The nanobody covered a patch on a DUF3658 domain-containing protein from Geobacteraceae, made up of the end of a helix, neighbouring loops and a strand near the C terminus. Structures and binding effects described here were predicted by computer, and none was observed in an experiment.

Target sequence: MTKKEEFQSDQPMTPEQRRMVDQLSERDIKEMDQALLSNASSEWCQVARIVTTTMIELDNGRGLPNVYFAERIEHLVREGVLESKEDLTRTRVSEVRFKTK

Starting nanobody: QVQLVESGGGLVQAGDSLRLSCAASGRTSIFLSDGWFRQALGKEREFVAVINYKGKLIYYTDSVKGRFTISRDNAKNTVYLQMNSLKPEDTAVYYCARSDGVVPPPRVGEGEFDYWGQGTQVTVSS

The two are predicted to dock like this:
Amino acid sequence: MTKKEEFQSDQPMTPEQRRMVDQLSERDIKEMDQALLSNASSEWCQVARIVTTTMIELDNGRGLPNVYFAERIEHLVREGVLESKEDLTRTRVSEVRFKTK
Amino acid sequence: QVQLVESGGGLVQAGDSLRLSCAASGRTSIFLSDGWFRQALGKEREFVAVINYKGKLIYYTDSVKGRFTISRDNAKNTVYLQMNSLKPEDTAVYYCARSDGVVPPPRVGEGEFDYWGQGTQVTVSS
């Protein structure tokens, strides 16, 4: 069966994926957030590109799902570090950039 | 373990250009950020510009936008500040700084930077 290569931020995590995420430490999450931010830009960037690049760089050795990386992007938008073109209350976040003010 | 050495300061006239360099030594990472701060006589040190390792985050304080350009050469572990259309108000000691992580614009400030250079004087006469 062909693996879907495109990012889908609105796909929910399975119970197994949720258990895996629940085991992450604060340090793990900080490192992931830093890696995501290192691939963000002052110009609008596709979330899918940021997530894919970050997962490749981290070697995703834990096997964490891409939906979790997308959730961290949404968190960074809520924290005022990034801003999105789309309303976060929707099922899709397409593009983000660094928030300047 | 990180050392930063600024160079390129000097005395110039209003309207002139200067290019500052910050030569860094020590470990690098894809997460680091480098910035420029400046301190005028009798004032607090203020943020000027920041660039991350990948060059994707570039942010300037309002008073220098359009005149100053921060850039980096990762092969040389060096960060630059091209200062055009200099004004007397730009007179200050300019400091290079490095953070081990990405410093987003809302969080730019001295406390986010772990390593500091010695400073280089820029004096702009009218």

Residues are numbered sequentially along each chain, without an antibody numbering scheme. At the start, F31 in the binder's CDR1 rested on target A35 and S38. CDR2 ran alongside target S38 to S42, with binder K54 hydrogen bonding to target N39 and forming a salt bridge with target E57. CDR3 reached from target Q34 to V81, F98, K99 and T100. Each design changed a binder residue in the template, meaning the best sequence so far, and was compared with it.

## Design 1: P104D

P104, in CDR3, lay against target V81 and F98. Replacing it with aspartate brought a large predicted loss, and the model could no longer place the nanobody reliably. A carboxylate is costly to bury against nonpolar groups, and the loop may also have missed proline's rigidity.

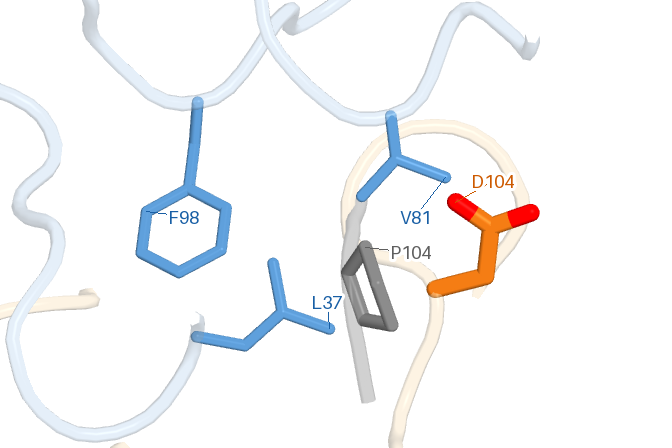
P104D overlaid on the template's pose near target L37, V81 and F98, with the old side chain gray, the new one orange and target residues blue. Throughout, dashed lines are the polar contacts of just the one model drawn; the discussion ignores those that don't recur across predictions.

## Design 2: K56R

In CDR2, K56 touched target S41 and made a backbone-to-backbone hydrogen bond with S42. The arginine version came out level in the prediction. R56 leaned on target N39 in place of those contacts, suggesting that this position had some freedom in how it met the target. The template was kept.

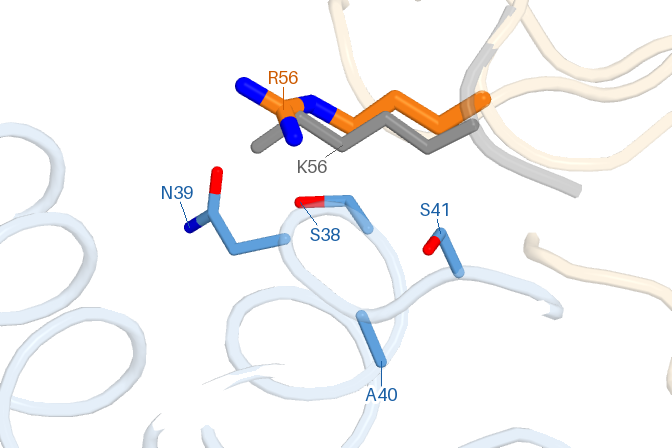
K56R beside target S38, N39, A40 and S41.

## Design 3: P104M

Methionine was next to replace the proline that met target V81 and F98. It came out far behind in the prediction, with no dependable binding arrangement. Since a nonpolar replacement fared badly just as a charged one had, the site probably depended on proline's compact ring or its restraint of the backbone.

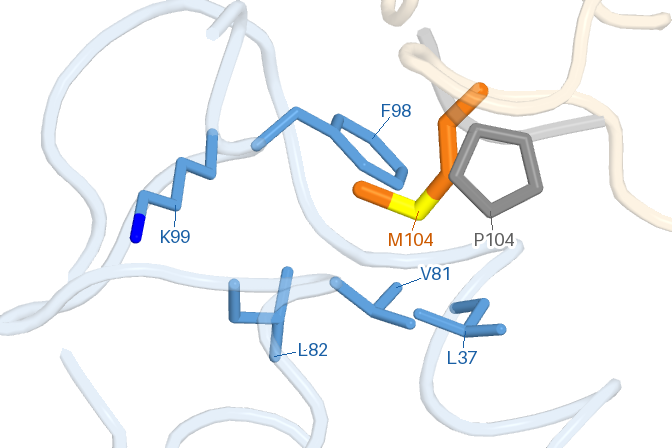
P104M overlaid on the template's pose, with target L37, V81, L82, F98 and K99.

## Design 4: P105T

The adjacent CDR3 proline, P105, rested on target F98 and T100. Threonine here produced a large predicted loss and left the complex uncertain. Consecutive prolines stiffen a loop, and this pair may have held CDR3 in a shape that fitted the target's strand.

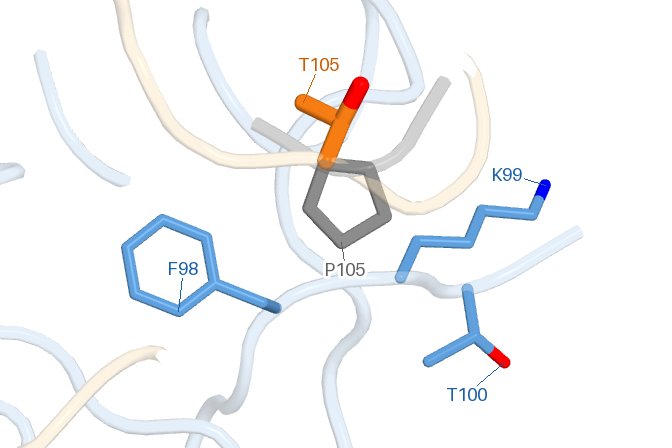
P105T overlaid on the template's pose, with target F98, K99 and T100.

## Design 5: L57R

L57 approached target F98 from CDR2. With arginine in its place, the design fell far behind in the prediction, and no convincing complex emerged. A long, charged side chain was probably a poor match for the nonpolar space that leucine had filled beside the aromatic ring.

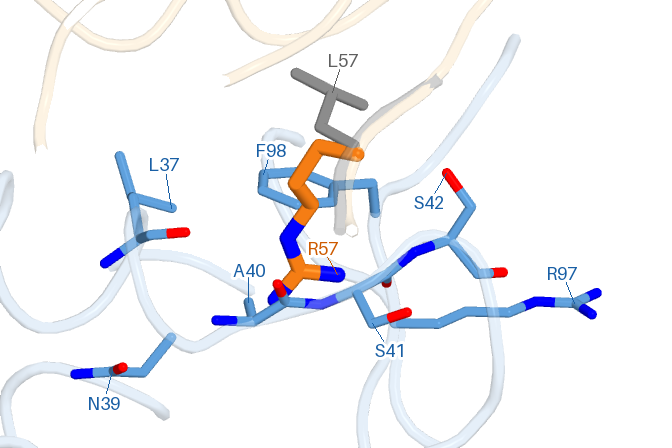
L57R overlaid on the template's pose, with target L37, N39 to S42, R97 and F98.

## Design 6: L57Y

Tyrosine then replaced the same leucine next to target F98. The predicted loss was again large, and the nanobody's position was unresolved. Aromatic rings can pair well, but tyrosine, like arginine, is both bigger and more polar than leucine, and either property could have spoiled the fit.

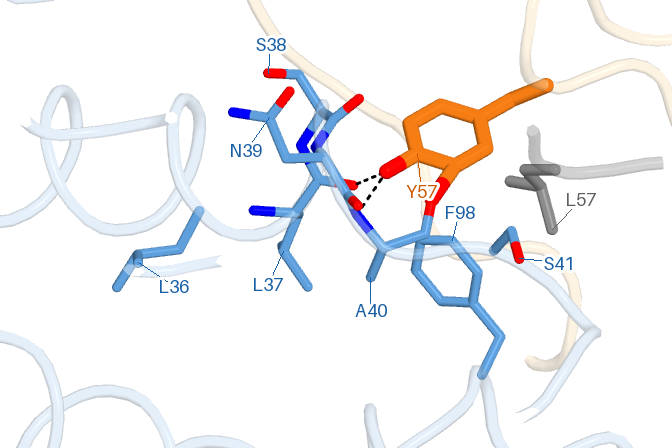
L57Y with target L36 to S41 and F98.

## Design 7: V102I

V102, in CDR3, hydrogen bonded through its backbone to target Q34 and sat against L37, S38 and F98. Isoleucine made essentially no predicted difference. It kept those contacts and, along with binder F31, gained packing against Q34, while binder P104 lost touch with target F98. These shifts may have cancelled out, and valine stayed.

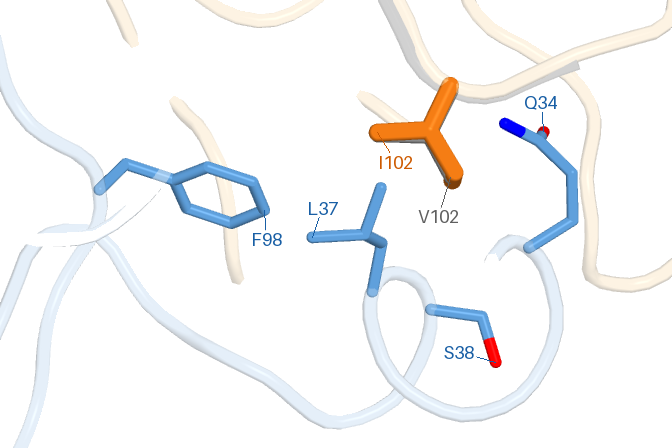
V102I among target Q34, L37, S38 and F98.

## Design 8: G109E

G109, farther along CDR3, had no lasting contact with the target. Glutamate there came out far behind in the prediction, without a trustworthy placement. The contacts did not explain this. Glycine can adopt backbone angles that are difficult for other residues, and the loop may have needed that freedom.

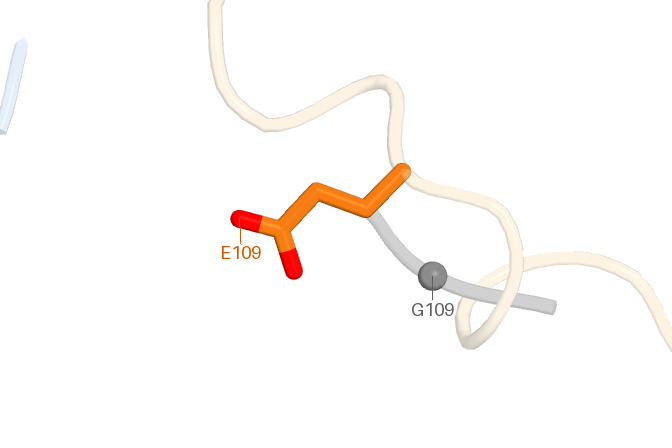
G109E, with no target residue near enough to be shown.

## Design 9: G101R

Another CDR3 glycine, G101, only grazed target Q34. Changing it to arginine gave a predicted gain. R101 still just brushed Q34, but binder F31 now settled against that residue too. The benefit may have been indirect, through a steadier loop or a small shift of its neighbours. G101R was carried into the template.

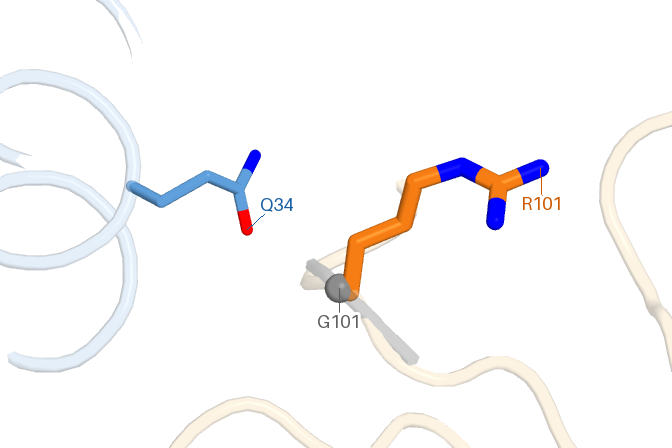
G101R near target Q34.

## Design 10: G55A

G55 sat in CDR2 between the lysines K54 and K56 and did not itself engage the target. The alanine design finished about even with the template in the prediction. A55 also stayed clear of the target, so the loop apparently had room for a methyl group but no use for it. Glycine was retained.

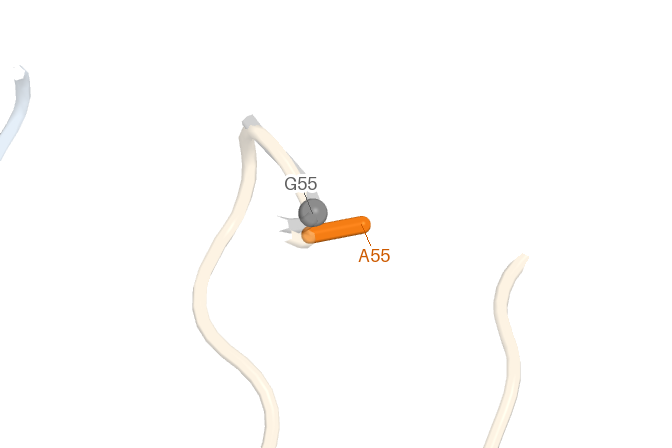
G55A, with no target residue within drawing range.

## Design 11: I58L

The backbone of I58, in CDR2, formed a hydrogen bond with target S42. Its isomer leucine caused a large predicted loss, and the docking became unreliable. A backbone contact alone did not account for such sensitivity. Isoleucine branches close to the main chain and favors extended conformations, so it may have helped align this segment with the target.

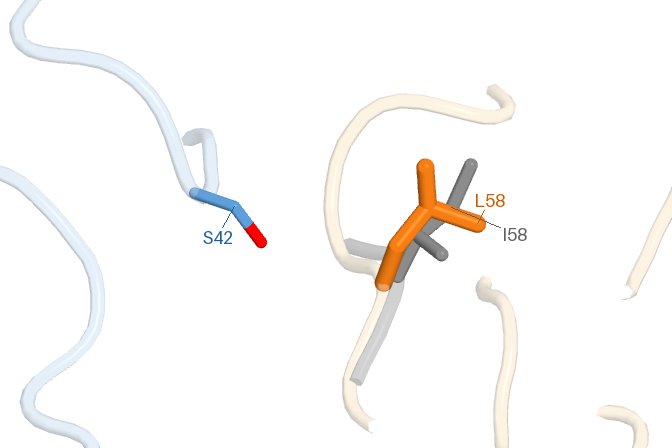
I58L overlaid on the template's pose beside target S42.

## Design 12: S33T

S33, in CDR1, made no persistent contact with the target. With threonine, the design came out ahead in the prediction. T33 made none either, which left the gain unexplained by contacts, although the added methyl group might have improved packing within the nanobody. The template now held G101R+S33T.

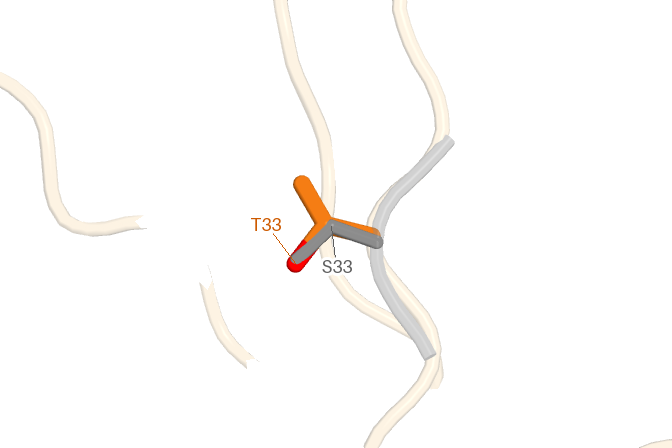
S33T, with no target residue close enough to appear.

## Design 13: P106I

P106, which followed the CDR3 proline pair, touched target K99. Isoleucine at this position yielded a predicted gain. I106 kept K99 and extended to target G80 and V81, while binder K56 picked up a contact with target A40. The branched hydrocarbon probably covered nonpolar surface that proline could not reach. The template became G101R+S33T+P106I.

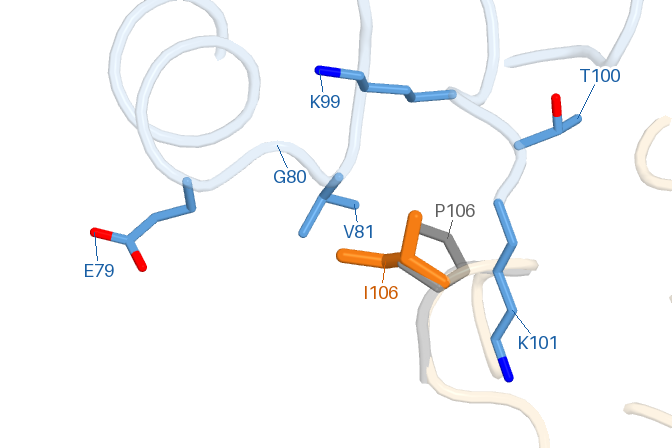
P106I with target E79, G80, V81, K99, T100 and K101.

## Design 14: K56L

In this template, K56 lay along target A40 and S41, hydrogen bonded to the backbone of N39, and used its own backbone to bond with S41 and S42. Leucine left the prediction about unchanged. L56 kept the bonds to S41 and S42 and rested on N39 and S41, giving up the N39 hydrogen bond and the A40 contact. With both arginine and leucine tolerated, neither lysine's exact shape nor its charge seemed essential. The template was left as it was.

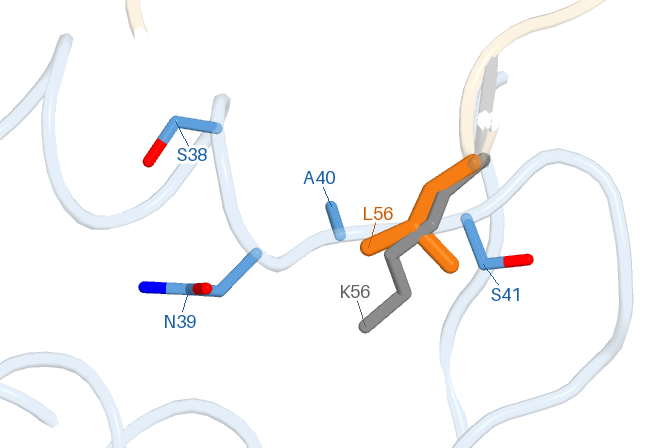
K56L alongside target S38, N39, A40 and S41.

## Design 15: V102Y

V102 now nestled against target Q34, L37 and S38, still with its backbone bond to Q34. Tyrosine put the design far behind in the prediction, and no well-defined complex was obtained. Given that isoleucine had been accepted, the space beside the helix probably allowed a little extra bulk but could not hold an aromatic ring.

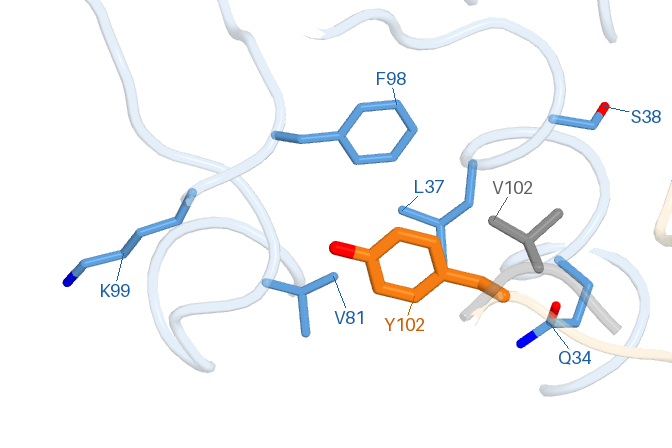
V102Y with target Q34, L37, S38, V81, F98 and K99.

## Design 16: L57Q

Glutamine, close to leucine in size, replaced L57 at its contact with target F98. The result was a large predicted loss. Yet Q57 still touched F98 and hydrogen bonded to the backbone of target L37, S38 and A40, and binder R107 gained a salt bridge with target E79. Meanwhile, binder K56 lost its contacts with target A40 and S41.

New polar bonds may not repay the cost of stripping water from a polar group. Arginine, tyrosine and glutamine all brought polarity to this position, which suggested that it needed a purely nonpolar side chain.

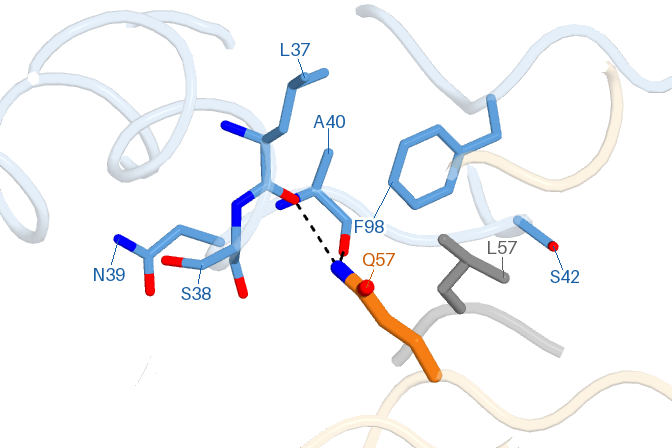
L57Q among target L37, S38, N39, A40, S42 and F98.

## Design 17: I106H

I106 spanned target G80, V81 and K99. Histidine there came out behind in the prediction. H106 only skimmed target G80, K99 and K101, and the backbone bond from binder V108 to target K101 disappeared, although binder V102 regained contact with target F98. The flat, polar ring probably fitted this patch less closely than isoleucine, which was kept.

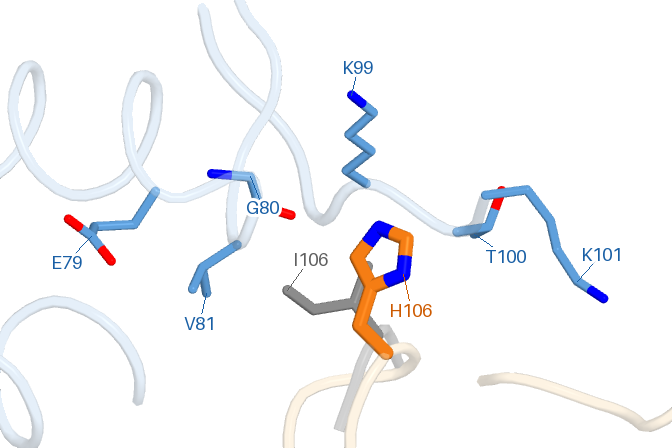
I106H with target E79, G80, V81, K99, T100 and K101.

## The resulting nanobody

The best design overall was that of Design 13, S33T+G101R+P106I. It came out far ahead of the starting nanobody in the prediction, and its interface was modelled with confidence.

Final sequence: QVQLVESGGGLVQAGDSLRLSCAASGRTSIFLTDGWFRQALGKEREFVAVINYKGKLIYYTDSVKGRFTISRDNAKNTVYLQMNSLKPEDTAVYYCARSDRVVPPIRVGEGEFDYWGQGTQVTVSS

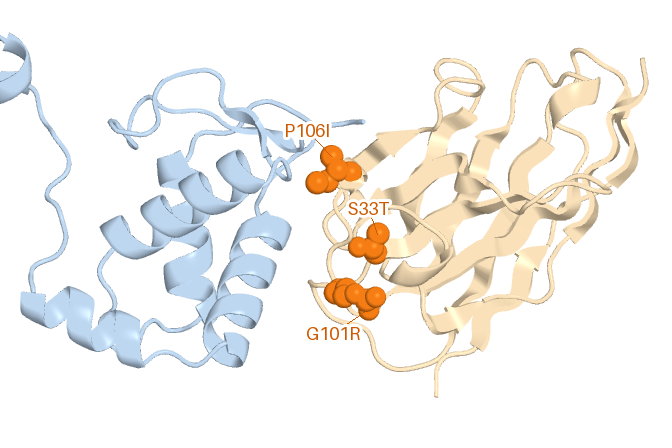
The whole final complex, with the target pale blue, the binder pale orange and side chains that differ from the start as orange spheres.

## What the predictions favored

The predictions favored compact nonpolar side chains around target V81 and F98: leucine at binder position 57, prolines at 104 and 105, and isoleucine at 106 to reach target G80, V81 and K99. Against the target's helix, binder position 102 suited valine or isoleucine. Binder F31, K54 and Y59 also contributed contacts, with the helix, target N39 and E57, and target T100 respectively, but were never varied.

Along target S41 and S42, CDR2 made backbone hydrogen bonds. Binder position 56 accepted lysine, arginine or leucine, whereas position 58 preferred isoleucine even to leucine. Binder T33, R101 and G109 were favored despite little or no direct contact, possibly because they supported the loops.

The changes to avoid, by these predictions, were polar side chains at binder position 57, histidine at 106, a bulky ring at 102, glutamate at 109 and replacement of the prolines at 104 and 105.